User: The target is a UTRA domain-containing protein from Eubacteriaceae.

Target sequence: MLAKTNDKFVLSLKPENILKEPYNRVELLGSEIIKPTIELVYHLRVAPDSRIVLINWLLFKDDLPVIYDNQFIPYFPGISPWNDDFEYNSFSEIVNQRNHLYITQERIHIEAVGCDAQAAEKLNIPEDTPVMQITQNLMDNDDPLGMRKLYIRKECCKLTGITYLP

Starting nanobody: EVQLVESGGRLVRTGGSLRLSCAASGSTSSISYMGWFRQAPGKEREVVALISVADGEAWHADFVKGRFTISRDNAKNTVYLQMNSLKPEDTAVYYCAAYRTSFFKDYWGQGTQVTVSS

Here is the predicted structure of the unmutated complex.
């Protein structure tokens, strides 16, 4: 539960605020165009044969991979999936390049899951290992702009929030 | 592995109603989304309605809004599509679909034919 009453619940989802110890290296794994899964069709309200730009990142504490970060953006003219100059924190800037659309809300889902084969490989853990999964859906009101899915080693994860009561 | 079996497709008259059902079996505990797609001859497959298993929230495409309603029976791992005010342009093969979040994988049924006669 991210909200308790009419008060704002403040939860920072920057990687430095969801880790017990801060990461110190970021690796761009790549970017590509994919077809959306049903989950992406649902959250991004795109056609099943649409183009989605996927940008993958791996965050490390020293040599330990701690976060596998998957960023999904519906394709639009002006986005370059072949740009090797992506900065890790540029996701919101890329999403905001679309004509007069602005991120006005983020919908956040947090769940412990058994790690799939792909995430397990990147995090260097056995398949089905419990990990923290955070899904972030970026919205302009009711219009979805992008989705971000993070897989975080459970032993490295710390979530802290502040709730304000009336 | 997830298996999806659709049923309920048939010939109906314009203005009529149909209810489609889709039963999921196999490794169903990690299904996070279910829904309905359709494909008319010579057209691309398109999404009709989707439902989130976690919170039961449903989404319907604009072209069926007010006429079609997706619902789910949690106890039976079954989704339904109630189709009212059917039009000839609703004629298509309707496919059930499911998504398992932990496996990042879509599953599809074999489809059920809906034909709406004038």
């Amino acid at each position: 539960m991210l909200a308790k009453t009419n008060d704002k619940f403040v939860l920072s989802l920057k990687p430095e605020n969801i880790l017990k110890e801060p990461y110190n290296r970021v690796e761009l794994l790549g970017s590509e165009i994919i077809k959306p899964t049903i989950e992406l069709v649902y959250h991004l309200r795109v056609a099943p044969d649409s183009r989605i730009v996927l940008i993958n990142w791996l965050l490390f504490k020293d040599d330990l991979p701690v976060i596998y970060d998957n960023q999904f953006i519906p394709y639009f003219p002006g986005i370059s999936p072949w740009n090797d100059d992506f900065e890790y924190n540029s996701f919101s800037e890329i999403v905001n390049q679309r004509n007069h659309l602005y991120i006005t809300q983020e919908r956040i889902h947090i769940e412990a899951v058994g790690c799939d084969a792909q995430a397990a490989e990147k995090l260097n853990i056995p398949e089905d290992t419990p990990v923290m999964q955070i899904t972030q859906n970026l919205m302009d009101n009711d219009d979805p702009l992008g989705m971000r899915k993070l897989y975080i080693r459970k032993e490295c994860c710390k979530l802290t929030g502040i709730t304000y009561l009336p | 592995e997830v298996q999806l079996v659709e049923s309920g497709g048939r010939l109906v008259r314009t203005g009529g109603s149909l209810r489609l059902s889709c039963a999921a079996s196999g490794s169903t505990s990690s299904i996070s989304y279910m829904g309905w797609f359709r494909q008319a001859p010579g057209k691309e497959r398109e999404v009709v309605a989707l439902i989130s298993v976690a919170d039961g929230e449903a989404w319907h495409a604009d072209f069926v809004k007010g006429r079609f309603t997706i619902s789910r029976d949690n106890a039976k791992n079954t989704v339904y599509l109630q189709m009212n005010s059917l039009k000839p342009e609703d004629t298509a093969v309707y496919y059930c679909a499911a998504y398992r979040t932990s496996f990042f994988k879509d599953y599809w049924g074999q489809g059920t034919q809906v034909t709406v006669s004038s």

All structures and binding changes here are computed predictions, not laboratory measurements.

What does Tyr33→Asn do to the nanobody, numbering each chain sequentially?

Advisor: It is predicted to be severely damaging. In CDR1, Tyr33 rests against the target's Glu39, Tyr42 and His43 and hydrogen-bonds to His43. With the smaller, polar Asn, no reliable binding arrangement emerges, so the starting design remains the current lead.

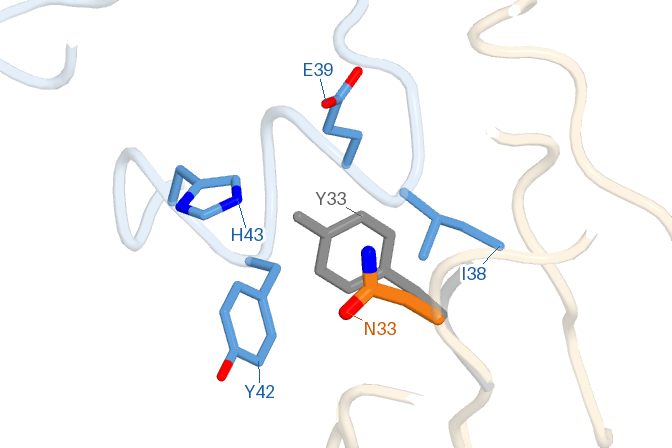
Tyr33→Asn is overlaid on the earlier pose, with the old side chain gray, the new one orange, and target Ile38, Glu39, Tyr42 and His43 blue. Throughout, dashed lines are the polar contacts of just the one model drawn; the text goes by what most predictions agree on, which may be fewer bonds.

User: What about Tyr33→His + Asp106→His?

Advisor: This variant comes out far behind in the prediction. Besides replacing Tyr33, it removes CDR3's Asp106, which touches target Thr37 and Ile38 and hydrogen-bonds to the Ile38 backbone. Its placement is uncertain, and neither swap can be blamed alone.

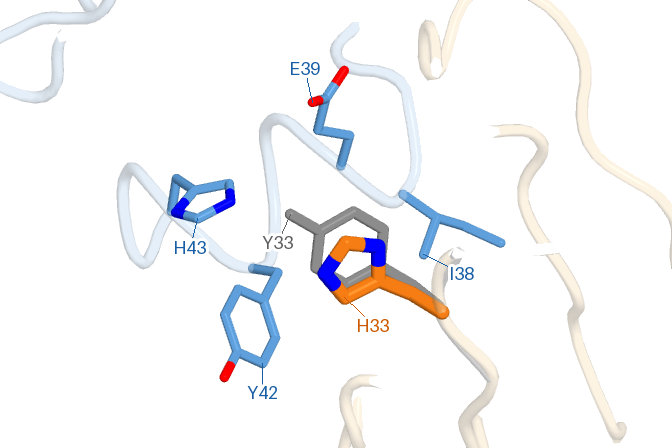
Tyr33→His is overlaid on the earlier pose beside target Glu39, Tyr42 and His43.

User: And Tyr33→Val?

Advisor: Predicted affinity is higher, making this the current lead. Val33 keeps contact with target Tyr42 and trades Glu39 and His43 for Ile38. Its compact, nonpolar side chain may suit that hydrophobic helix face well enough to outweigh the lost hydrogen bond.

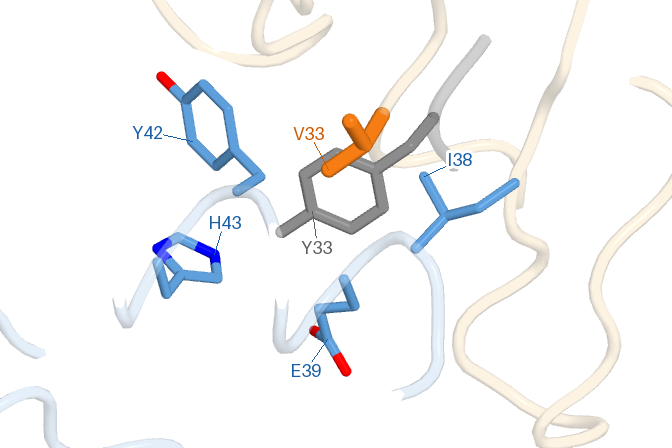
Tyr33→Val is shown with target Ile38, Glu39, Tyr42 and His43.

User: How does Leu50→Asp + Tyr99→Phe fare?

Advisor: The modelled interaction gets much weaker, with no dependable pose. CDR2's Leu50 lies against target Ile38, Val41 and Tyr42, where burying a charge is probably costly. However, the CDR3 swap also removes the hydroxyl of Tyr99, a residue that hydrogen-bonds to target Glu39, so the effects are not separated.

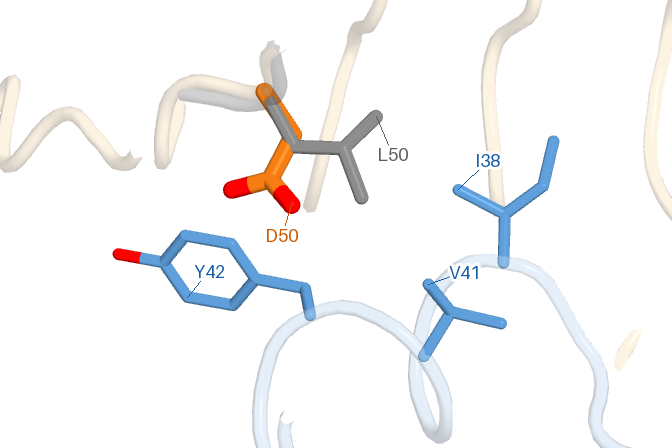
Leu50→Asp is overlaid on the earlier pose beside target Ile38, Val41 and Tyr42.

User: What about Tyr99→Phe + Phe103→Thr?

Advisor: The pair is predicted to be advantageous, and both swaps join the current lead. Phe99 still meets target Thr37 and Glu39, without the hydrogen bond or the Ile38 contact. Also in CDR3, Phe103 only grazes target Asp116, and Thr103 has no consistent partner. Either swap could supply the gain, but the result points to Asp50 as the previous variant's likelier problem.

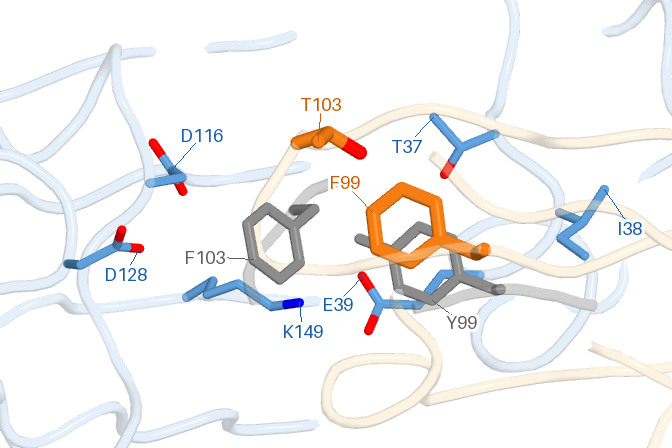
Tyr99→Phe + Phe103→Thr is shown with target Thr37, Ile38, Glu39 and Asp116.

User: And Phe99→Leu?

Advisor: It is predicted to be strongly deleterious. The ring lying against target Thr37 and Glu39 is gone, and the nanobody cannot be placed reliably. A flat aromatic surface may matter more here than hydrophobicity alone.

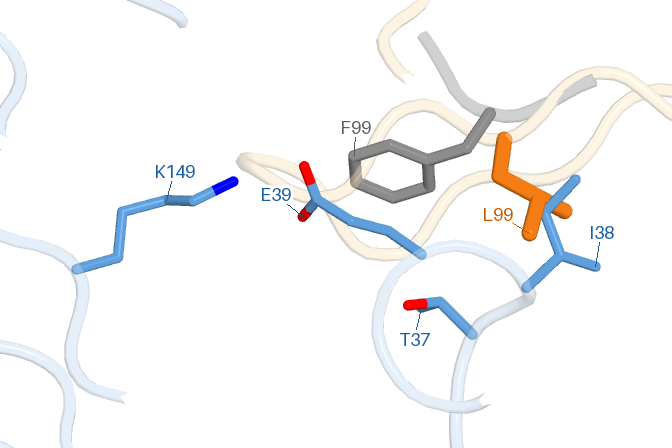
Phe99→Leu is overlaid on the earlier pose beside target Thr37, Ile38 and Glu39.

User: What does Val33→Leu do?

Advisor: Predicted affinity is far lower. In the current lead, Val33 touches target Ile38, Glu39 and Tyr42, while Leu yields no trustworthy pose. Both are nonpolar, but Leu branches farther from the backbone, so shape may be the issue.

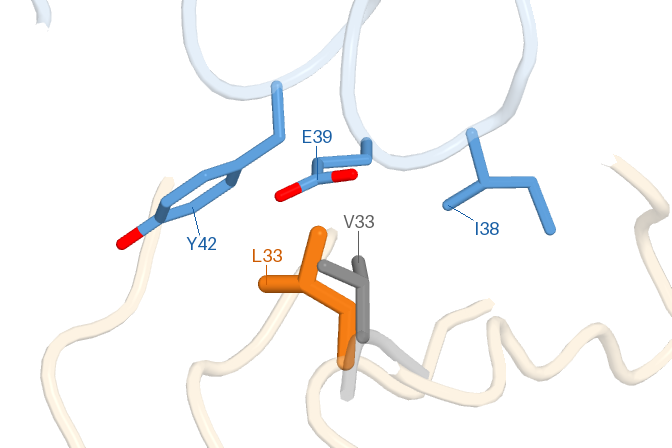
Val33→Leu is shown with target Ile38, Glu39 and Tyr42.

User: And Val33→Trp?

Advisor: This also falls far behind in the prediction, with no settled arrangement. The double ring may fit poorly where valine meets target Ile38, Glu39 and Tyr42.

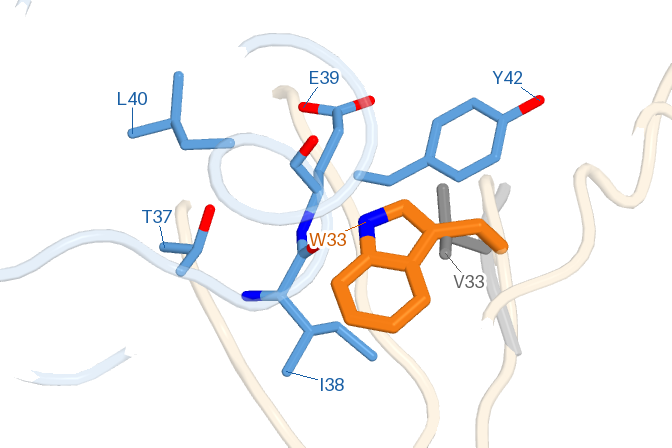
Val33→Trp is overlaid on the earlier pose beside target Ile38, Glu39 and Tyr42.

User: How about Ser102→Glu?

Advisor: It is predicted to be neutral, so Ser stays. This CDR3 position brushes target Asp116 and Ala117 as Ser, and Gly114 and Asp116 as Glu. It is probably too peripheral for the added charge to matter.

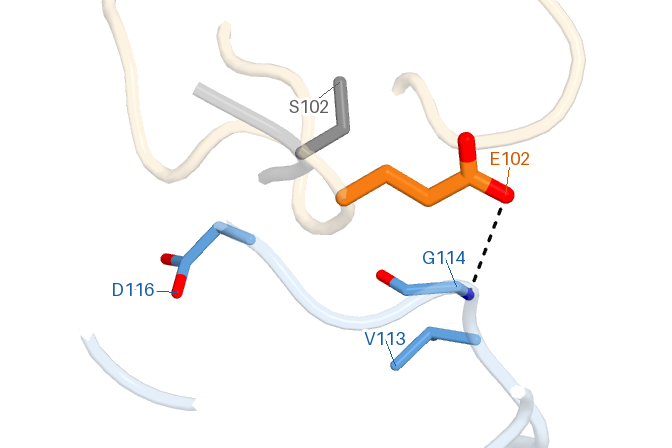
Ser102→Glu is shown with target Val113, Gly114 and Asp116.

User: What about Phe104→Asn?

Advisor: The modelled interaction gets much stronger, and this variant becomes the current lead. CDR3's Phe104 only skims target Thr37 and Phe72, whereas Asn104 settles against target Asp116. Elsewhere, binder Trp59 gains target Val41, and binder Val33 loses target Glu39. A small amide may suit this polar spot better than a large hydrophobic ring with little to cover.

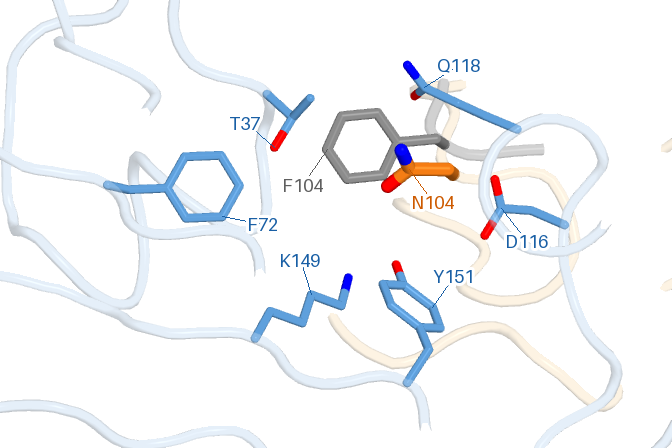
Phe104→Asn is shown with target Thr37, Phe72, Asp116 and Lys149.

User: And Trp59→Met?

Advisor: The swap is predicted to be tolerated, without a gain, and is not kept. CDR2's Trp59 covers target Val41, Tyr42 and Arg45, while Met reaches only Tyr42. The wider coverage therefore seems dispensable.

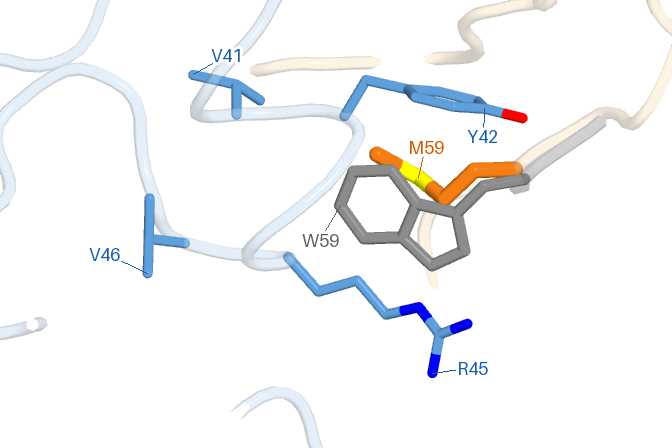
Trp59→Met is shown with target Val41, Tyr42 and Arg45.

User: How does Trp59→Leu + Asn104→Ile compare?

Advisor: Predicted affinity is lower. Leu59 retains target Tyr42 and Arg45 but loses Val41, and Ile104 still meets target Asp116. A nonpolar group beside that carboxylate may be unfavorable, though Leu59 could also contribute.

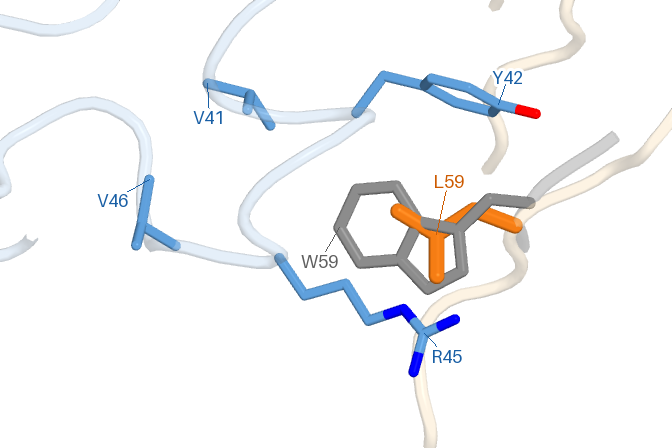
Trp59→Leu is shown with target Val41, Tyr42 and Arg45.

User: What about Leu50→Phe + Phe99→Ala?

Advisor: Together they are predicted to be very damaging. Phe50 keeps leucine's target partners, Ile38, Val41 and Tyr42, while Ala99 keeps target Glu39 and trades Thr37 for Ile38. Other contacts shift too: binder Val33 loses target Ile38, and binder Val47 and Trp59 lose target Val41. New contacts with target Pro48, Val113 and Gln133 apparently do not compensate. Losing the ring at 99 is a plausible cause, given Phe99→Leu, but extra bulk at 50 may also matter.

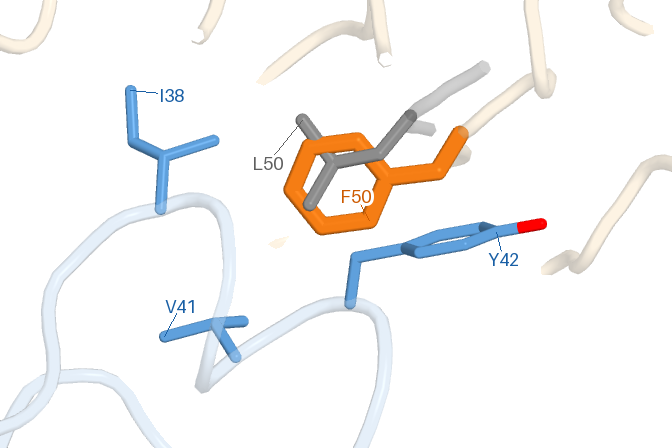
Leu50→Phe is shown with target Ile38, Val41 and Tyr42.

User: And Val33→Phe?

Advisor: It comes out about level in the prediction, so Val stays. Phe33 gives up target Ile38 and meets Glu39, Tyr42 and His43, as the original tyrosine does. Binder Phe99 and Thr101 gain target Ile38 and Val113 respectively, and binder Asn104 hydrogen-bonds to target Lys149. Size alone cannot explain position 33, and the contacts do not show why Phe is accepted while Leu, in an earlier background, is not.

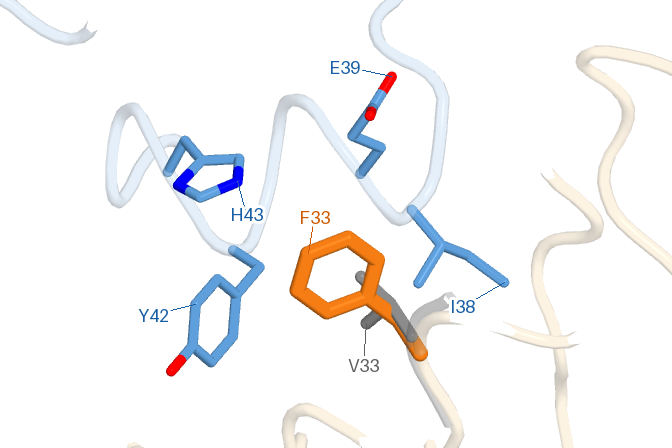
Val33→Phe is shown with target Ile38, Glu39, Tyr42 and His43.

User: What does Ile51→Val + Glu57→Ser do?

Advisor: Predicted affinity is essentially unchanged, and neither CDR2 swap is kept. Position 51 hardly reaches target Tyr42 either way. Ser57 loses glutamate's salt bridge to target Arg107 but preserves the backbone hydrogen bond to Tyr42.

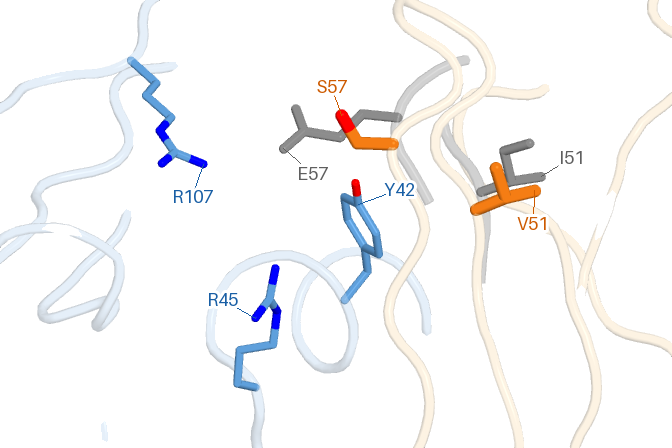
Ile51→Val + Glu57→Ser is shown with target Tyr42, Arg45 and Arg107.

User: And Glu57→Ser alone?

Advisor: It too is predicted to be neutral, leaving the current lead in place. Again the salt bridge to target Arg107 goes, suggesting it adds little. The hydrogen bond to target Tyr42 persists, as a backbone interaction can when a side chain changes.

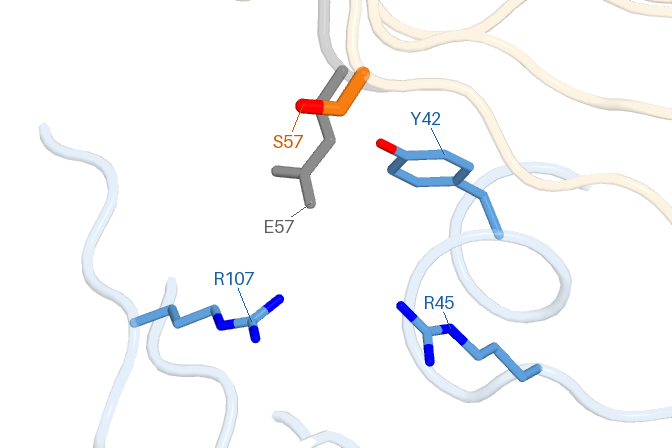
Glu57→Ser is shown with target Tyr42, Arg45 and Arg107.

User: How about Ser52→Met?

Advisor: The modelled interaction stays about as strong, so Ser remains. In CDR2, Ser52 touches target Tyr42, and the longer Met also reaches His43 and His109. Binder Val33 gains target Glu39, while target Ile38 gains binder Phe99 and loses Leu50. A wider reach brings no predicted benefit here.

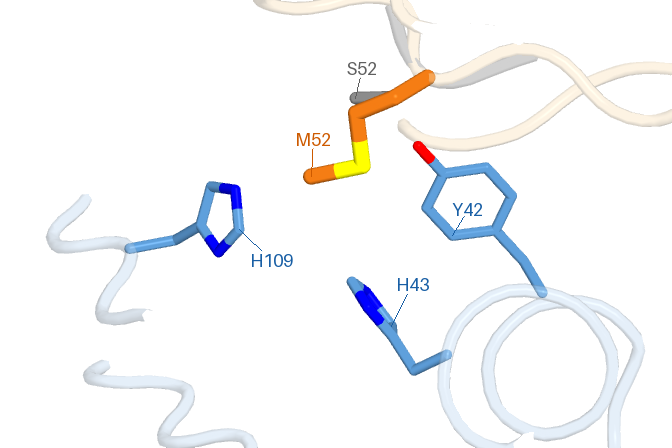
Ser52→Met is shown with target Tyr42, His43 and His109.

User: Which design ranks best overall?

Advisor: The current lead, carrying Tyr33→Val + Tyr99→Phe + Phe103→Thr + Phe104→Asn, which comes out far ahead of the start in the prediction.

Its sequence: EVQLVESGGRLVRTGGSLRLSCAASGSTSSISVMGWFRQAPGKEREVVALISVADGEAWHADFVKGRFTISRDNAKNTVYLQMNSLKPEDTAVYYCAAFRTSTNKDYWGQGTQVTVSS

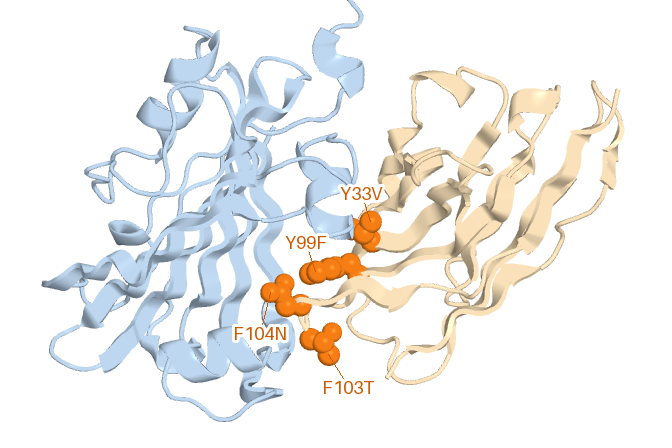
The whole final complex shows the target in pale blue and the binder in pale orange, with side chains that differ from the start as orange spheres.

User: What does this target want from a binder?

Advisor: The predictions favor nonpolar coverage of the target helix bearing Ile38, Val41 and Tyr42. Binder Val33, Leu50, Trp59 and Ala97 provide it, along with framework Phe37, Val47 and Trp108. Binder Asp106 and Glu57 add backbone-mediated hydrogen bonds to target Ile38 and Tyr42 respectively.

On the binder, they favor Val or Phe at 33, Leu at 50, an aromatic ring at 99 against target Thr37 and Glu39, and the small, polar Asn at 104 beside target Asp116. There is latitude for Val51, Met52, Ser57, Met59 and Glu102.

They disfavor Asn, Leu or Trp at 33, Leu at 99 and Phe at 104. His at 33 or 106, Asp or Phe at 50, Leu59, Ala99 and Ile104 also warrant caution, though the evidence against them comes only from paired swaps.